# Engineering a minibinder against a Kocuria MoaD/ThiS family protein

The target was a protein from Kocuria belonging to the MoaD/ThiS family of small sulfur carriers.

Target sequence: MTVHYFAAAKAARGVETEELDISDLGNGSPTTLADVLAHLGSAHTEGRASGKTLTEVFARCTFLVDGTSSRREDAVPSTGRLDIMPPFAGG

The site on the target comprised strand residues F6, T62, L64, R81, D83 and M85, the helical residue K10, and loop residues A7, E16, D66, G67, S69, P86, P87, F88 and G91.

Starting 64-residue minibinder: QYFANASEEEIREIARRYGFPPDMRGFFIYLERRLGVTPEDMLQGRVPDREDILKAYDEYDELQ

Structure prediction before any mutation:
């Protein structure tokens, strides 16, 4: 699947997009959004000068899977698009 | 200007409906200015293409 990072998530991750193979993340069960987020947060823990880790940013984000708002327990397709949308600064 | 005058309840409902985070008034004002979308348009499902909205999202964040 393709992951798109916006705003603070892009700053924390350091890229705008990436391809992710999620076939193994579900451990025999369908991969959930929670599995994907846990993987991305554990794989990208470097201390960026932005002041927040990717995991810290995720706590306040909404997530779109193929344009539809998804919850962490929802299954995600092996193909498609994930958009990671943090709230804006300023408030 | 329609989003500037929208109630907080309207802003939250629109944000929830389209999967945006809370506190979206500023971004929706920007979106209205950039793409001409109104609260009525979004409540009725008359929304810009997703790519245009998401491009505007990054643009707005850069302006903050």
């Amino acid at each position: 699947m393709t992951v798109h990072y916006f705003a603070a998530a892009k700053a924390a991750r350091g890229v705008e997009t990436e391809e992710l193979d999620i076939s193994d993340l579900g451990n025999g069960s369908p991969t959930t959004l929670a599995d994907v987020l846990a993987h991305l947060g554990s794989a990208h823990t470097e201390g960026r000068a932005s002041g927040k880790t990717l995991t810290e940013v995720f706590a306040r984000c909404t997530f779109l899977v193929d344009g539809t708002s998804s919850r962490r327990e929802d299954a995600v397709p092996s193909t498609g698009r994930l958009d990671i949308m943090p709230p804006f600064a300023g408030g | 200007q329609y989003f500037a005058n929208a109630s907080e309840e309207e802003i939250r409902e629109i944000a929830r409906r389209y999967g945006f985070p809370p506190d979206m008034r500023g971004f929706f004002i920007y979106l209205e200015r950039r793409l001409g979308v109104t609260p009525e348009d979004m409540l009725q499902g008359r929304v810009p293409d997703r790519e245009d909205i998401l491009k505007a999202y990054d643009e707005y964040d850069e302006l903050q």

All structures and outcomes here were computed, and none was backed by experiment. Each mutant was built on and compared with the best design so far, called the template. The first template was the starting design, which could not be placed reliably on the target.

## 1. F20L and D61Y

The first mutant combined F20L, in a binder loop, with D61Y, in helix 4. Neither original residue had assignable contacts. The predicted effect on binding was neutral. The binder's position remained uncertain, and the template was kept.

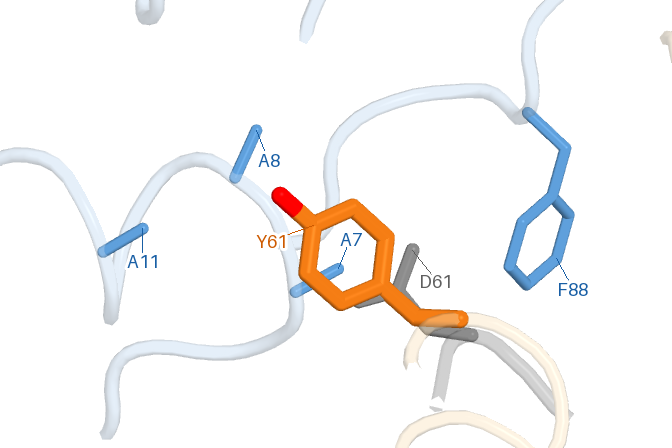
D61Y is shown with the old side chain in gray, the new one in orange, and target residues A7, A8, A11 and F88 in blue. Dashes in these pictures mark polar contacts in a single prediction; the text follows the consensus of the predictions, so the two can differ.

## 2. L54R

L54R put a positive charge in place of a helix 4 leucine whose partners were unknown. Binding was predicted to deteriorate, and the substitution was dropped. With neither complex well defined, no contact could explain the loss.

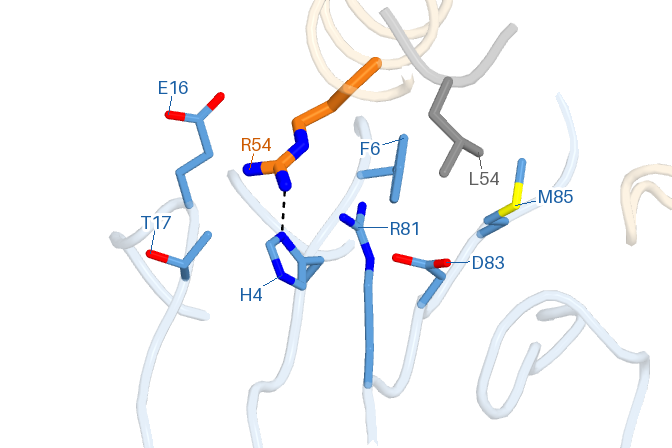
L54R is shown with target residues including F6, E16, R81, D83 and M85.

## 3. Y18S and F27V

Y18S in helix 1 and F27V in helix 2 removed two aromatic rings, neither with established contacts. The mutant roughly matched the template in predicted binding. It too lacked a dependable placement, and neither substitution was retained.

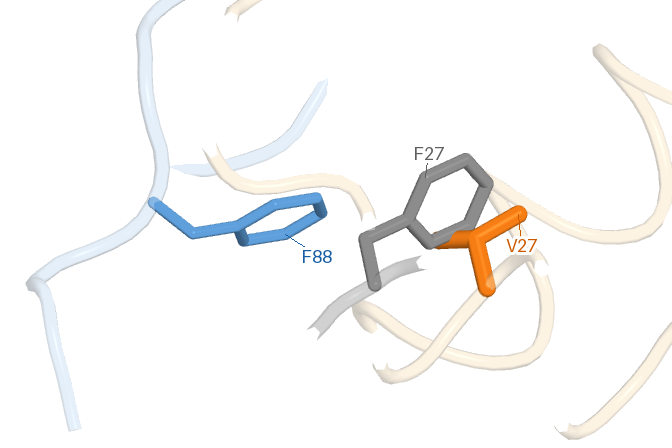
F27V is shown beside target F88.

## 4. F20E and L54E

F20E in the loop and L54E in helix 4 replaced two hydrophobic residues, still without defined partners, with glutamates. Modeling suggested looser binding, so the template stood. No reliable complex emerged, although both mutants with a charge at position 54 had now lost ground, hinting at a preference for a nonpolar residue there.

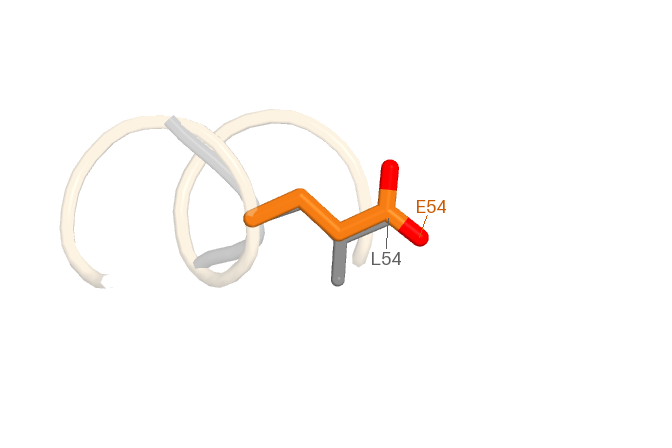
L54E is shown with the old binder laid onto the new pose and no target residue close enough to draw.

## 5. D23N and M24Q

D23N and M24Q placed neutral amides at adjacent loop positions, where the old residues had no assignable contacts. The mutant was expected to bind far more strongly and became the template.

The binder now had a well-defined position. Its Q24 lay against target P87 and G91 and hydrogen-bonded to the backbone of target F88, while N23 only grazed target G91. Glutamine has about the reach of methionine but ends in an amide suited to pairing with exposed backbone, so it plausibly anchored the loop. Removing the charge of D23 may also have helped; the two effects were not separated.

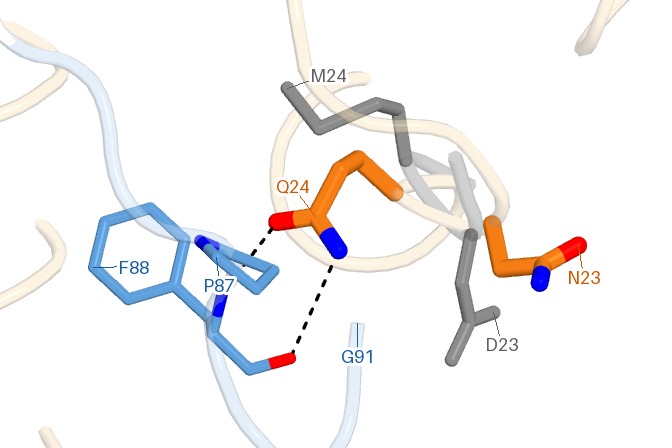
M24Q and D23N are shown with target P87, F88 and G91.

## 6. D61G

D61G removed a helix 4 side chain that had rested against target A7 and F88. The result was a stronger predicted binder, which became the template.

G61 made only slight contact with those residues, but binder E62 gained a salt bridge to target K10. Glycine may have relieved the cost of holding a carboxylate against nonpolar groups, or let the helix end adjust so that E62 reached the lysine. Tyrosine had made no evident difference here in mutant 1, but that binder had no settled position.

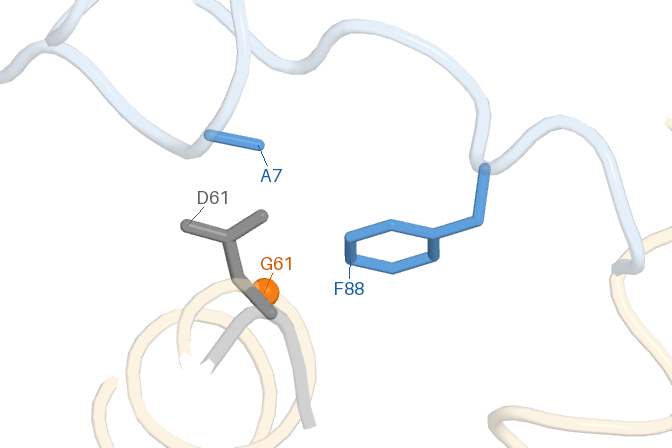
D61G is shown with target A7 and F88.

## 7. P21S and R25N

P21S replaced a loop proline nestled against target T62, M85 and P87, and R25N replaced a helix 2 arginine that brushed target G91. The computed outlook for binding was strongly negative, and both were discarded.

The binder could no longer be placed reliably. Serine offers neither the rigidity nor the nonpolar ring of proline, which could explain the loss, but R25N may have contributed as well.

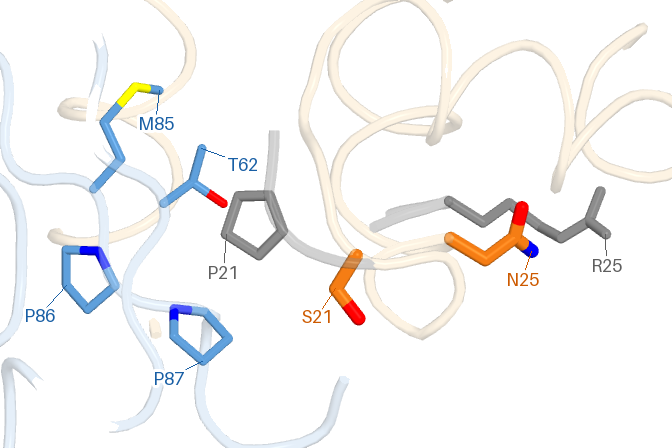
P21S and R25N are shown with target T62, M85, P86 and P87.

## 8. R25D

R25D alone reversed the charge of the same arginine, with its marginal contact to target G91. Predicted binding deteriorated sharply, and R25 was kept.

D25 touched target G91 just as lightly, so the contacts did not explain the result. One possibility was longer-range electrostatics: G91 ends the target chain, and a terminal carboxylate would favor a nearby arginine over aspartate or asparagine.

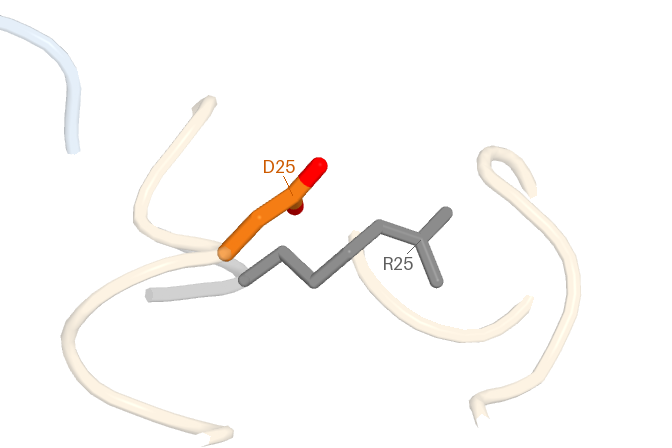
R25D is shown with no target residue near enough to draw.

## 9. Q24R and E62Q

Q24R replaced the loop glutamine bonded to the backbone of target F88, and E62Q neutralized the helix 4 partner of target K10. In the prediction, this mutant fell far short of the template and was set aside.

No trustworthy complex remained. Arginine may have been too long to reproduce the backbone hydrogen bond, and glutamine cannot form a salt bridge. Either change could have been responsible.

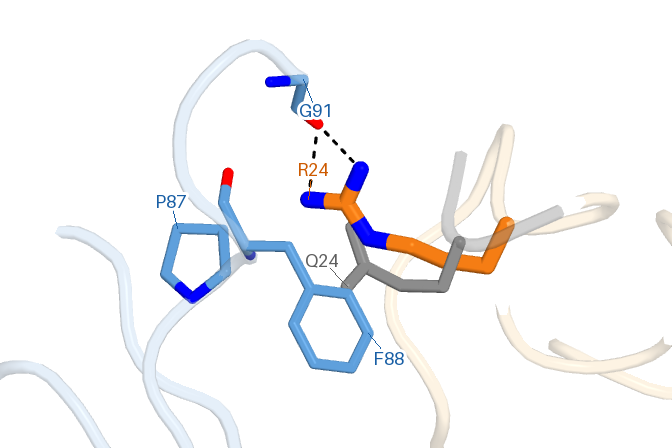
Q24R is shown with target P87, F88 and G91.

## 10. Y57F and D58N

Y57F and D58N altered neighbors in helix 4. Y57 had contacted target F6, M85 and F88 and hydrogen-bonded to the backbone of target P86. D58 had lain against target F6, forming a salt bridge with target K10 but sitting near the like-charged target E16. The modeled complex suggested tighter binding, and this mutant became the template.

F57 kept the three hydrophobic partners without the hydrogen bond. N58 still touched target F6 and now hydrogen-bonded to target K10. The amide probably preserved a polar link while avoiding repulsion from target E16, and phenylalanine may have suited the nonpolar patch better. Neither substitution was tested alone.

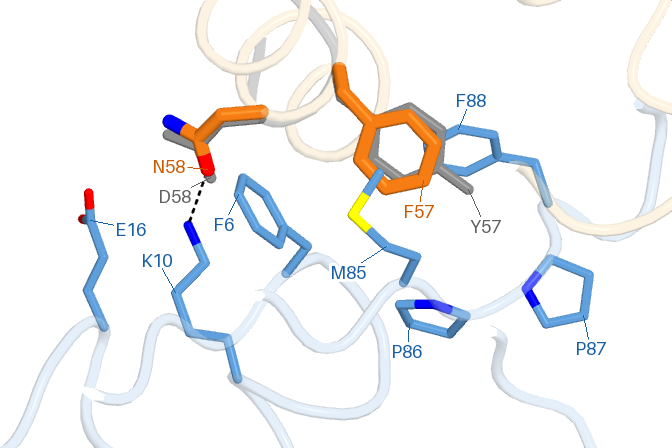
Y57F and D58N are shown with target residues including F6, K10, E16, M85, P86 and F88.

## 11. F27M and L54Y

F27M changed a helix 2 residue that lay against target F88 and shared a backbone hydrogen bond with target G91. L54Y enlarged a helix 4 residue contacting target F6 and M85. Much weaker binding was expected, and the template was retained.

The binder lost its defined placement. Tyrosine may have been too bulky or polar for position 54, while methionine gave up an aromatic contact at position 27.

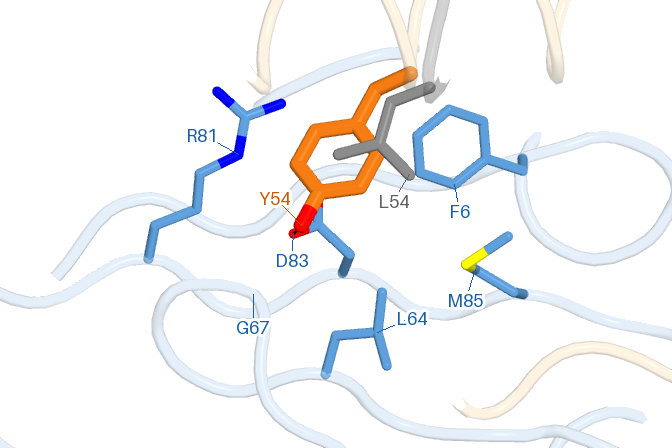
L54Y is shown with target F6, L64, G67, R81, D83 and M85.

## 12. P21W and N23L

P21W replaced the loop proline, which now touched target T62, M85, P86 and P87, and N23L replaced a residue that skimmed target G91. Together they gave a far weaker predicted binder, which was not kept.

New contacts could not be assigned. Both mutants lacking P21 had fared badly, suggesting that its compact ring mattered, although each carried a second substitution.

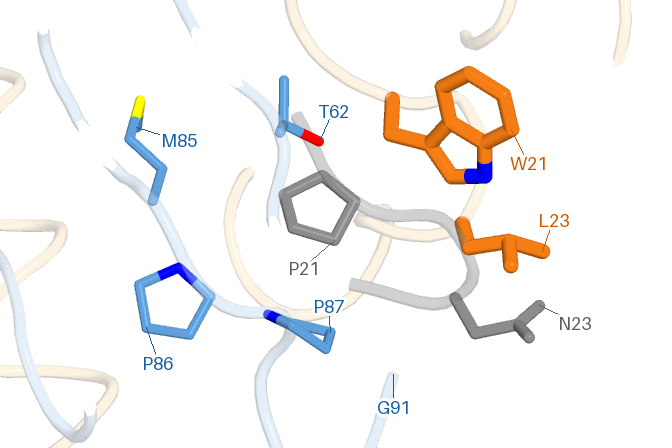
P21W and N23L are shown with target T62, M85, P86, P87 and G91.

## 13. Q24L and F57Y

Q24L removed the loop amide bonded to the backbone of target F88, while F57Y restored the hydroxyl on the ring facing target F6, M85 and F88. The predicted effect on binding was strongly negative, so neither was carried forward.

The complex became uncertain. Because earlier templates had been well placed with Y57, suspicion fell mainly on L24, whose side chain cannot hydrogen-bond, though this pair could not establish that.

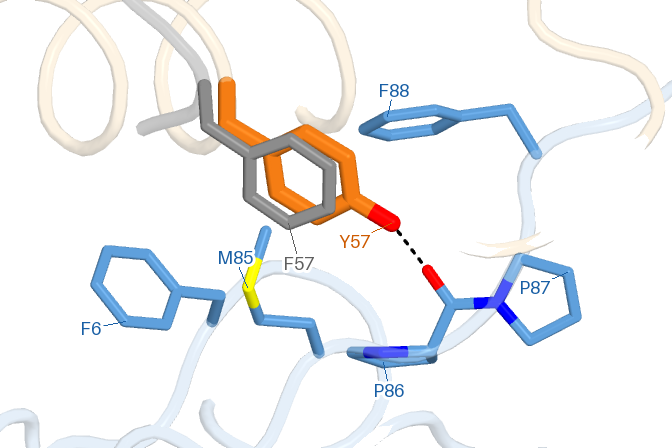
F57Y is shown with target F6, M85, P86, P87 and F88.

## 14. F20Y and R50S

F20Y added a hydroxyl to a loop residue resting on target M85. R50S shortened a helix 4 residue that lay against target G67 and hydrogen-bonded to its backbone. Computed binding worsened greatly, and the template was unchanged.

The mutant had no reliable placement. Serine was probably too short to reach target G67, and the added hydroxyl may have been poorly accommodated beside a nonpolar surface.

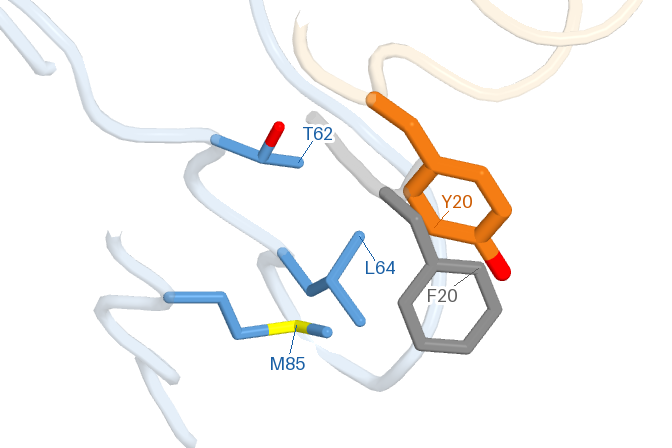
F20Y is shown with target T62, L64 and M85.

## 15. N58V and Q64M

N58V replaced the helix 4 amide that touched target F6 and bonded to target K10. Q64M changed the binder's last residue, which had only glancing contact with target F88. The mutant was predicted to underperform the template by a wide margin and was rejected.

Its contacts could not be defined. Valine's side chain cannot hydrogen-bond to lysine, and its branching is unfavorable in helices, which offered a plausible explanation without excluding an effect of Q64M.

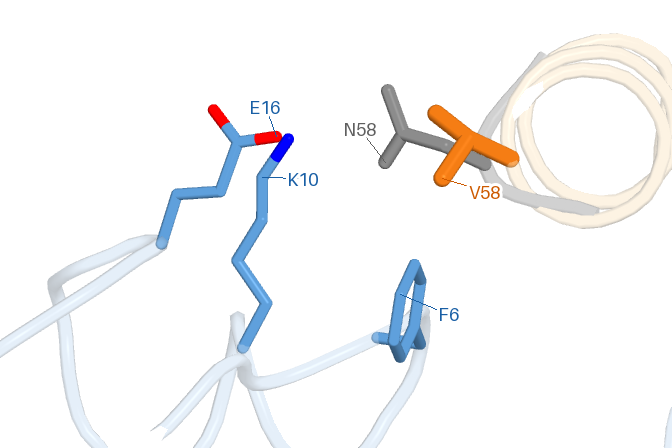
N58V is shown with target F6, K10 and E16.

## 16. F27L

F27L exchanged the helix 2 ring for an aliphatic side chain at a position that contacted target F88 and bonded, backbone to backbone, with target G91. Modeling indicated much looser binding, and F27 was kept.

L27 retained both interactions, so no lost contact explained the drop. Leucine may have matched the ring of target F88 less well than phenylalanine did. That reading fitted F27M in mutant 11, while the neutral mutant carrying F27V had had no defined interface to lose.

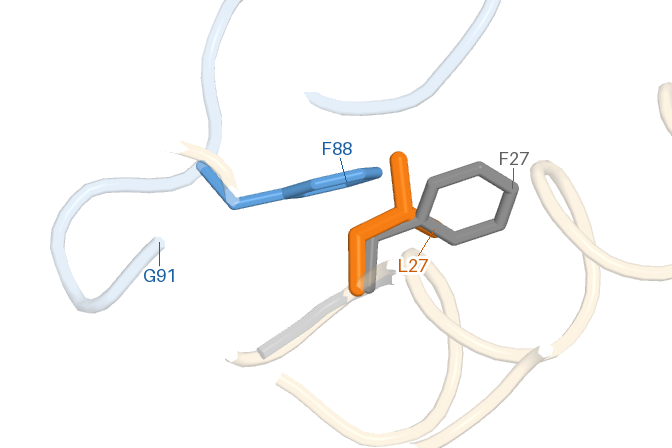
F27L is shown with target F88 and G91.

## The resulting design

Mutant 10 was the best design overall. It carried D23N, M24Q, Y57F, D58N and D61G, had a confidently modeled interface, and was predicted to bind far better than the starting design.

Final sequence: QYFANASEEEIREIARRYGFPPNQRGFFIYLERRLGVTPEDMLQGRVPDREDILKAFNEYGELQ

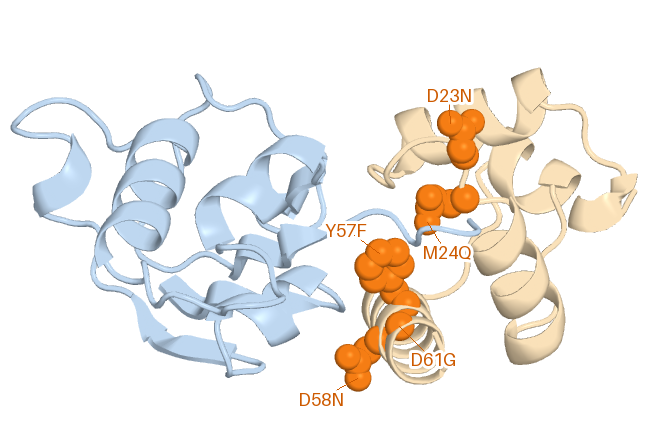
The whole final complex is shown with the target in pale blue, the binder in pale orange, and side chains that differ from the start as orange spheres.

## What this target wants from a binder

The predictions favored nonpolar coverage of target F6 and the stretch from M85 to F88. The binder supplied it through F20 and the compact P21 in the loop, the aromatic F27 in helix 2, and L54, F57 and Y60 in helix 4.

Around this core, the favored design made hydrogen bonds to the target backbone: binder Q24 to target F88, binder R50 to target G67, and binder F27 and Y60 to target G91. The backbone of binder G19 also bonded to target T62. Target K10 was best met by a neutral amide at binder position 58 and a carboxylate at 62, with glycine at 61.

The clearest things to avoid, each tested alone, were aspartate at binder position 25 and leucine at 27. Paired substitutions argued more tentatively against replacing P21, Q24 or R50, putting a charged or bulky residue at 54, and placing an acid near target E16.